Q: The target is beta-phosphoglucomutase from Metamycoplasmataceae.

Target sequence: MKIKGLIFDLDGIITDTAQLHFLAWKQSLLAENIDFSETENAQLKGLSRKETLRAILELKNLTWDEQKIDTVCFKKNEIYLKLLENLNKDHLLPGILDLLTSAKSKKLKIALASSSLNAPLILEKLGIIAFFDYIADPKKIKKPKPAPDIFLLASEGLSLNPENCIGFEDSLSGFLSIKSAKMRSVVVSLDQFSEFNQADFWFSSTDQLKIDHILTVLNS

Starting minibinder: MRRFPAFSESMQRELREYASSPEIRKKYGPDAEEFVDRMADNVDYQEFLDWEVEEIVEFFGKSL

Backbone model:
Amino acid sequence: MKIKGLIFDLDGIITDTAQLHFLAWKQSLLAENIDFSETENAQLKGLSRKETLRAILELKNLTWDEQKIDTVCFKKNEIYLKLLENLNKDHLLPGILDLLTSAKSKKLKIALASSSLNAPLILEKLGIIAFFDYIADPKKIKKPKPAPDIFLLASEGLSLNPENCIGFEDSLSGFLSIKSAKMRSVVVSLDQFSEFNQADFWFSSTDQLKIDHILTVLNS
Amino acid sequence: MRRFPAFSESMQRELREYASSPEIRKKYGPDAEEFVDRMADNVDYQEFLDWEVEEIVEFFGKSL
Repeated sequence: MKIKGLIFDLDGIITDTAQLHFLAWKQSLLAENIDFSETENAQLKGLSRKETLRAILELKNLTWDEQKIDTVCFKKNEIYLKLLENLNKDHLLPGILDLLTSAKSKKLKIALASSSLNAPLILEKLGIIAFFDYIADPKKIKKPKPAPDIFLLASEGLSLNPENCIGFEDSLSGFLSIKSAKMRSVVVSLDQFSEFNQADFWFSSTDQLKIDHILTVLNS
Repeated sequence: MRRFPAFSESMQRELREYASSPEIRKKYGPDAEEFVDRMADNVDYQEFLDWEVEEIVEFFGKSL
């Protein structure tokens, strides 16, 4: 019944790598004298890297041969990896460093439940890897979110029962994963999914995450 | 009804094409293609933003 572990998603909770994907496109396209905006980026979902570029070219009334498309996609990915290498504490979402610091002072165990294949590198560059007692490897699970697998792997890695853990997520699929794992749930999202009413907490921003308040409510 | 952002039709085509390759069919059998088709409606594509097509197909294949 007492909370002993915190299990975090990466994107939308710890940091925002979706913004880095956008910046990588913006920078790689600027090198080709193409302006690419956040508004244009928001229109592009569910596409491979190559299909994303084709959609951008269509928006710009441009046509490139396949060799140039391949070259620019490769350049975009190189820029993205470079942006990951340049992450630092300033790229933490608001309030997250304070949250992790407070959790450690209370001797809570901390794990990551992320599908990112770059999670250890990202935590290292953000300067926070030492806070994490366990980083669940997304390649070791059988089913992705919304299945509970990654959160259950994380709680196992902490040697904790799921009911003694809190999962932190920003997405519907992630929230459903926490619920299926039978964990307490904190959602941080502006999206208006009715399912989020079932979360133990639903916040609009990470700077609202106060561990003392959360523990007072959940441990009572 | 679709609850999560899906893979696009073009991305689903890329996944199926790789899943049907001789290498993958030898390793996981023909079920990899069927599994990719089934999973296209049941996963949040945003969970795979860091993943290459080959990695996604290998991930689903090992779940068979």

A: The structures discussed here are computed, so every effect on binding is a prediction rather than a measurement.

Q: What happens on mutating the binder's arginine 3 to glutamine?

A: Predicted binding is about the same, so the starting design remains the reference. In its loop, Arg3 rests against the target's Leu172 and forms a salt bridge with Glu195. Glutamine makes no lasting contact, which suggests those interactions contribute little.

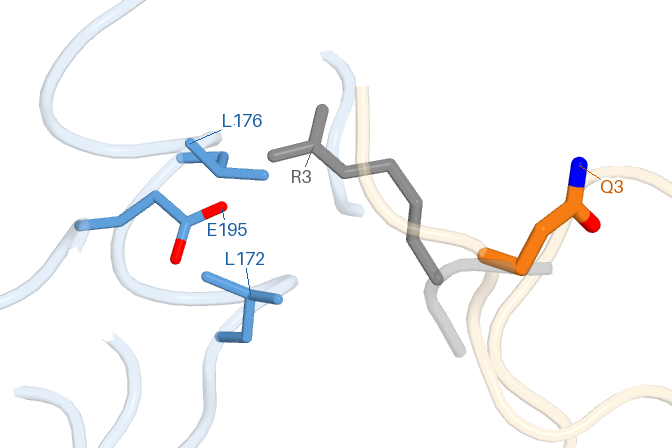
Arginine 3 to glutamine, with the old side chain gray, the new one orange, and target residues Leu172, Leu176 and Glu195 blue. Dashes in these pictures mark polar contacts in a single prediction; the text goes by what most predictions agree on, which may be fewer bonds.

Q: What about glutamate 47 to aspartate?

A: This candidate is a better predicted binder and becomes the reference. The shorter loop residue still touches the target's Ser115, but gives up a hydrogen bond to it and a salt bridge with Lys145. Elsewhere, binder Trp51 gains contact with target Lys139, while binder Asp44 leaves target Ser173. A compact acid may fit more easily, though the contacts alone do not explain the gain.

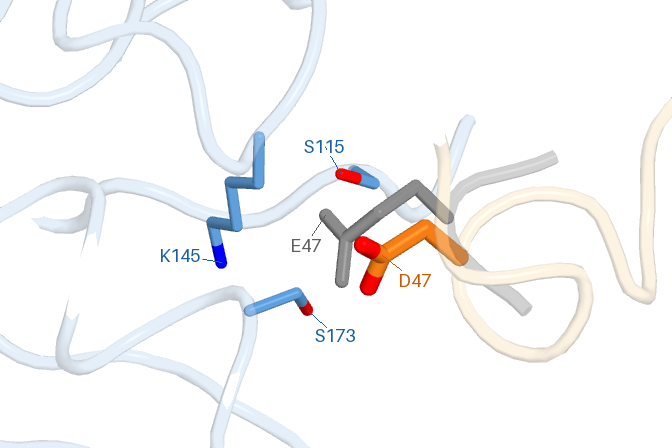
Glutamate 47 to aspartate, with target Ser115, Lys145 and Ser173.

Q: How does aspartate 50 to valine fare?

A: It is a far poorer predicted binder, with no reliable placement on the target. Asp50, in a loop, hydrogen bonds to the target's Ser116, Asn118 and Leu117 backbone. Valine's nonpolar side chain cannot make these bonds, a likely reason for the drop.

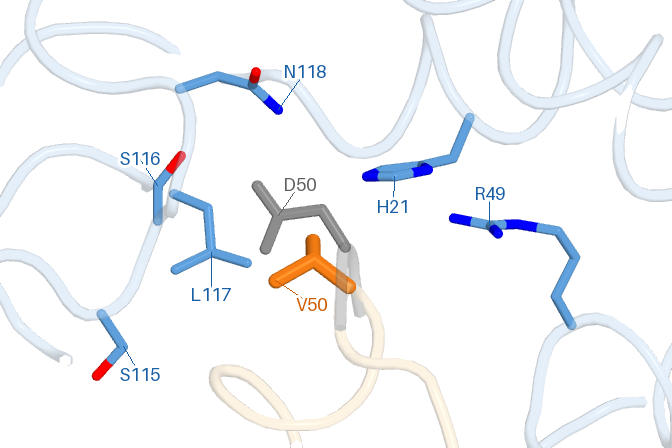
Aspartate 50 to valine, overlaid on the reference pose, with target Ser116, Leu117 and Asn118.

Q: And aspartate 50 to leucine?

A: Again a far poorer predicted binder, and its position is uncertain. Leucine reaches farther than valine, but likewise offers nothing to the polar groups that aspartate engages.

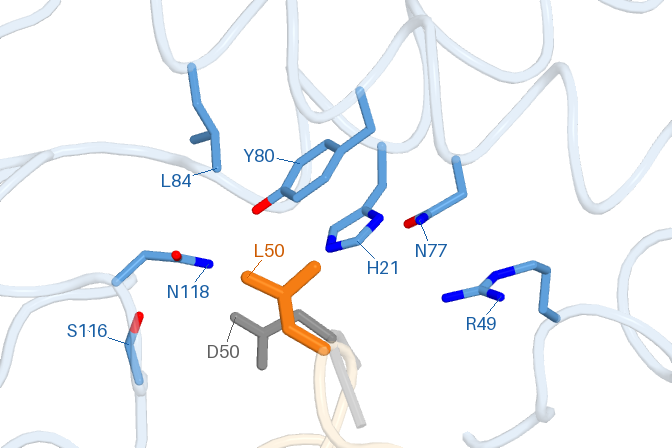
Aspartate 50 to leucine, with target His21, Arg49, Ser116 and Asn118.

Q: What does valine 53 to tyrosine do?

A: It makes a much poorer predicted binder. Val53, in the binder's fourth helix, only grazes the target's Ser48. There may be no room for an aromatic ring, but the modeled complex is too uncertain to confirm a clash.

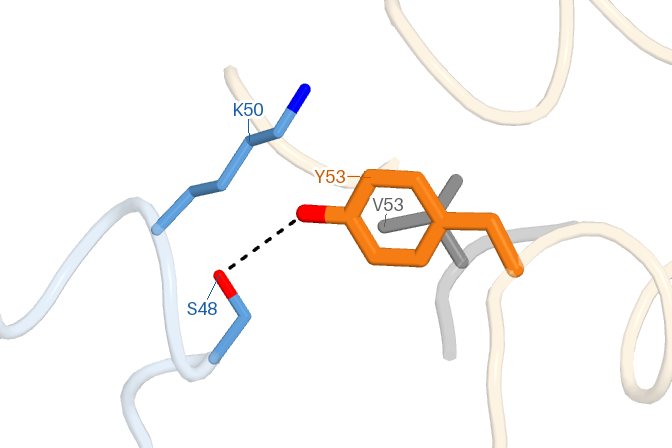
Valine 53 to tyrosine, with target Ser48 and Lys50.

Q: How about aspartate 50 to glutamine?

A: The result is a far poorer predicted binder, without a dependable bound arrangement. Glutamine can hydrogen bond, but is longer and neutral. Together with valine and leucine, this suggests that the target's Ser116 to Asn118 stretch needs aspartate's short reach, its charge, or both.

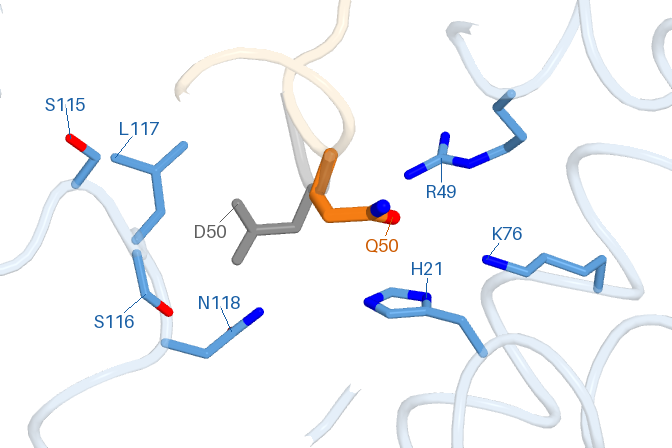
Aspartate 50 to glutamine, with target Arg49, Ser116, Leu117 and Asn118.

Q: What comes of aspartate 47 to glutamine?

A: It is a poorer predicted binder, so Asp47 stays. Where aspartate simply touches the target's Ser115, glutamine also hydrogen bonds to it, lies against Lys145 and bonds to that lysine's backbone. Binder Asp44 regains its bond to target Ser173 too. These added contacts do not explain the decline; the extra length or lost charge may outweigh them.

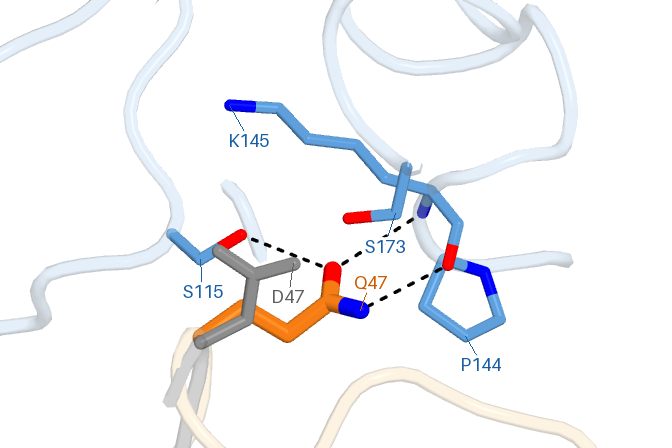
Aspartate 47 to glutamine, with target Ser115, Pro144, Lys145 and Ser173.

Q: And tyrosine 45 to asparagine?

A: That gives a poorer predicted binder, whose placement is unclear. The loop's Tyr45 lies against the target's Lys45 and Gly46, and a small amide probably cannot replace the ring's broad surface.

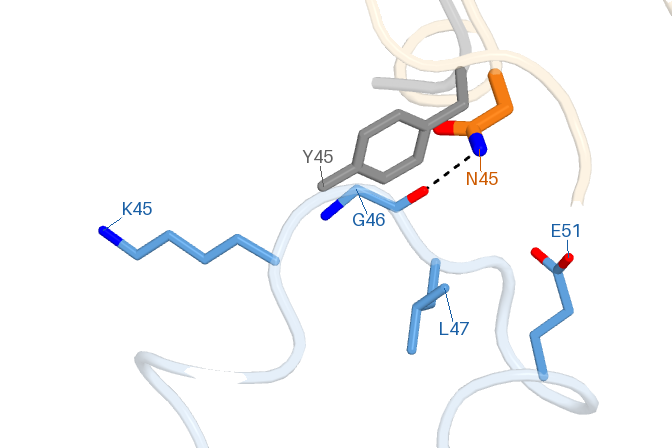
Tyrosine 45 to asparagine, with target Lys45, Gly46, Leu47 and Glu51.

Q: What is the effect of glutamate 52 to aspartate?

A: Predicted binding is essentially unchanged, and the reference keeps Glu52. This loop residue's salt bridge with target Arg49 dwindles to a glancing contact, and binder Trp51 loses touch with target Lys139, apparently at little cost.

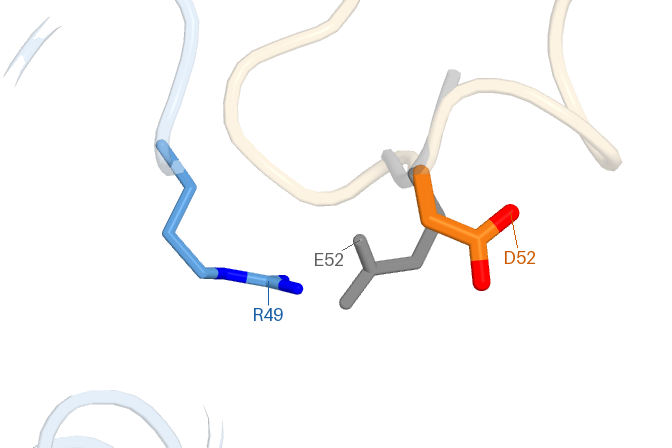
Glutamate 52 to aspartate, with target Arg49.

Q: How does serine 8 to methionine turn out?

A: This candidate is a far poorer predicted binder and cannot be placed with confidence. Ser8 holds its loop against the target's Gly46, hydrogen bonding to that backbone through both its own backbone and its hydroxyl. Methionine lacks the hydroxyl, and its bulk may push the chains apart.

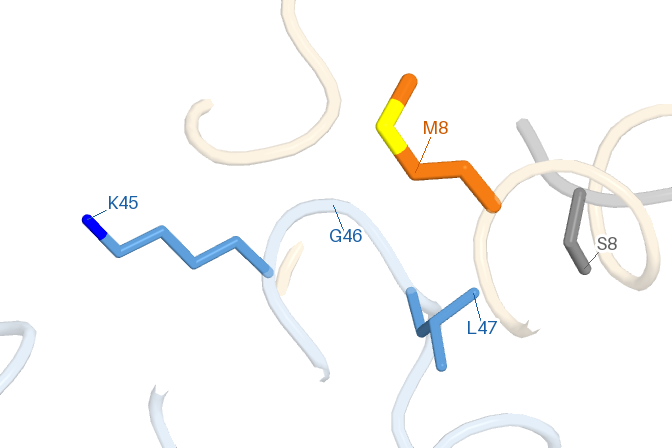
Serine 8 to methionine, with target Lys45, Gly46 and Leu47.

Q: What about methionine 11 to isoleucine?

A: A much poorer predicted binder results, with no trustworthy orientation. Met11, in the first helix, leans on the target's Leu47 and Ser48. Isoleucine is also hydrophobic, so that property alone seems insufficient; its shape may fit badly here.

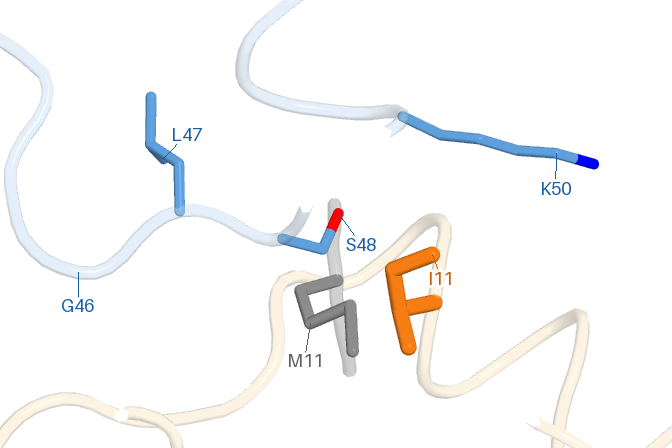
Methionine 11 to isoleucine, with target Gly46, Leu47, Ser48 and Lys50.

Q: And methionine 11 to threonine?

A: It is a better predicted binder, and Thr11 joins Asp47 in the reference. Threonine loses contact with the target's Leu47 but stays against Ser48 and adds a hydrogen bond to its backbone. Since threonine and isoleucine both branch near the backbone, the hydroxyl or smaller size probably makes the difference.

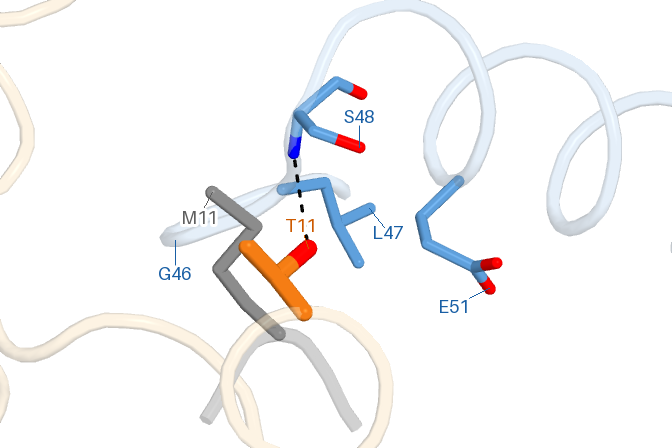
Methionine 11 to threonine, with target Gly46, Leu47, Ser48 and Glu51.

Q: What happens with aspartate 47 to tyrosine?

A: The candidate is a far poorer predicted binder. Tyrosine keeps contact with the target's Ser115, reaches Ile141, Pro144 and Lys145, and hydrogen bonds with Ser115 and the Pro138 backbone. Binder Asp44 and Tyr45 gain bonds as well. However, binder Asp50 loses its bond to target Ser116, and binder Met39 leaves target Pro144. The ring may win its contacts by displacing more valuable ones.

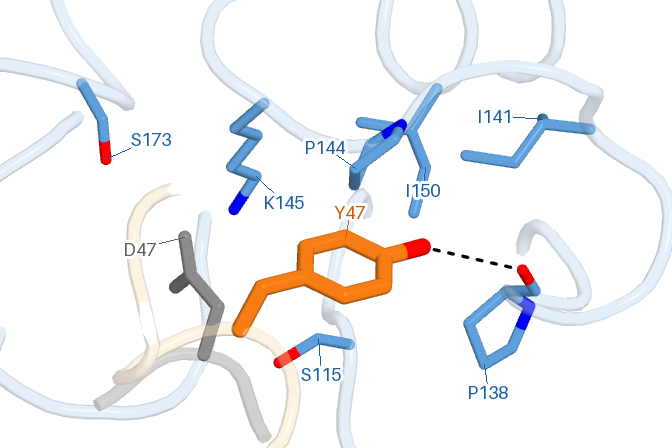
Aspartate 47 to tyrosine, with target Ser115, Pro138, Ile141, Pro144 and Lys145.

Q: What does glutamate 52 to aspartate do in the current reference?

A: Here it yields a better predicted binder and is carried forward. Aspartate now preserves the salt bridge with target Arg49, while binder Arg3 loses its bridge to target Glu195. Only Thr11 distinguishes this candidate from the earlier Asp52 one, so it may seat the binder where the shorter acid can reach.

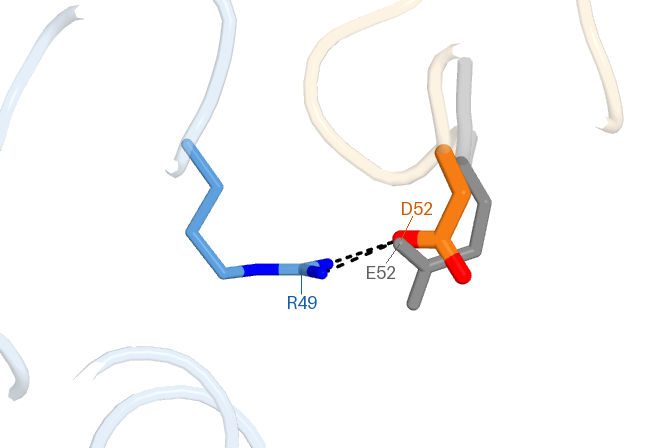
Glutamate 52 to aspartate, shown beside target Arg49.

Q: And arginine 38 to glutamate?

A: It is neither a better nor a poorer predicted binder, so Arg38 remains. Neither side chain steadily touches the target from this spot in the third helix, which probably explains why reversing the charge matters so little.

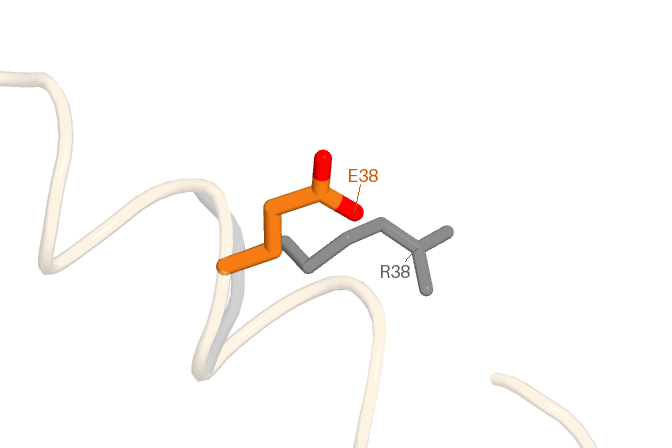
Arginine 38 to glutamate, with no target residue near enough to draw.

Q: Which design is best overall?

A: The one combining methionine 11 to threonine, glutamate 47 to aspartate and glutamate 52 to aspartate. It is a far better predicted binder than the start, with a confidently modeled interface.

Its sequence: MRRFPAFSESTQRELREYASSPEIRKKYGPDAEEFVDRMADNVDYQDFLDWDVEEIVEFFGKSL

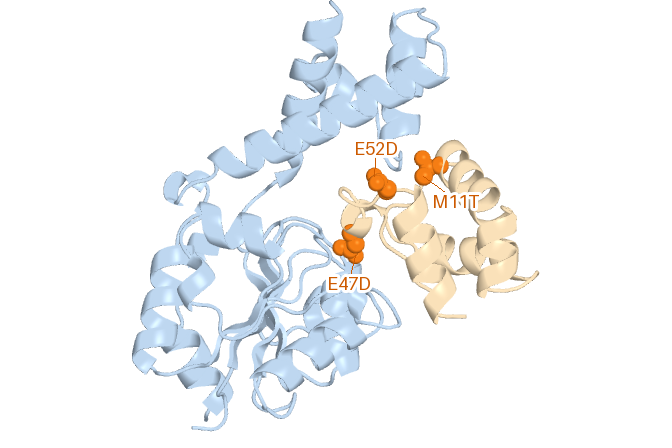
The final complex, with the target pale blue, the binder pale orange and the mutated side chains as orange spheres.

Q: What does this target want from a binder?

A: The predictions favor small hydroxyl side chains, Ser8 and Thr11, against the target's backbone at Gly46 and Ser48. They also favor short acids in the binder's loop. In the final design, Asp47 touches target Ser115 and hydrogen bonds to Ser173, Asp50 bonds to the target's Ser116 to Asn118 stretch, and Asp52 pairs with target Arg49, an advantage seen only alongside Thr11.

Aromatic rings supply broad contact: binder Tyr45 against target Lys45 and Gly46, Phe4 against target Pro146, Leu172 and Leu176, Trp51 against target Leu117 and Pro138, and Phe48 and Phe59 against target Pro144. Among these, only Tyr45 is tested by mutation.

Binder positions 3 and 38 tolerate the changes tried. The predictions disfavor replacing Asp50, methionine at 8, isoleucine at 11, asparagine at 45, tyrosine at 53, and longer side chains at 47, even when those add contacts.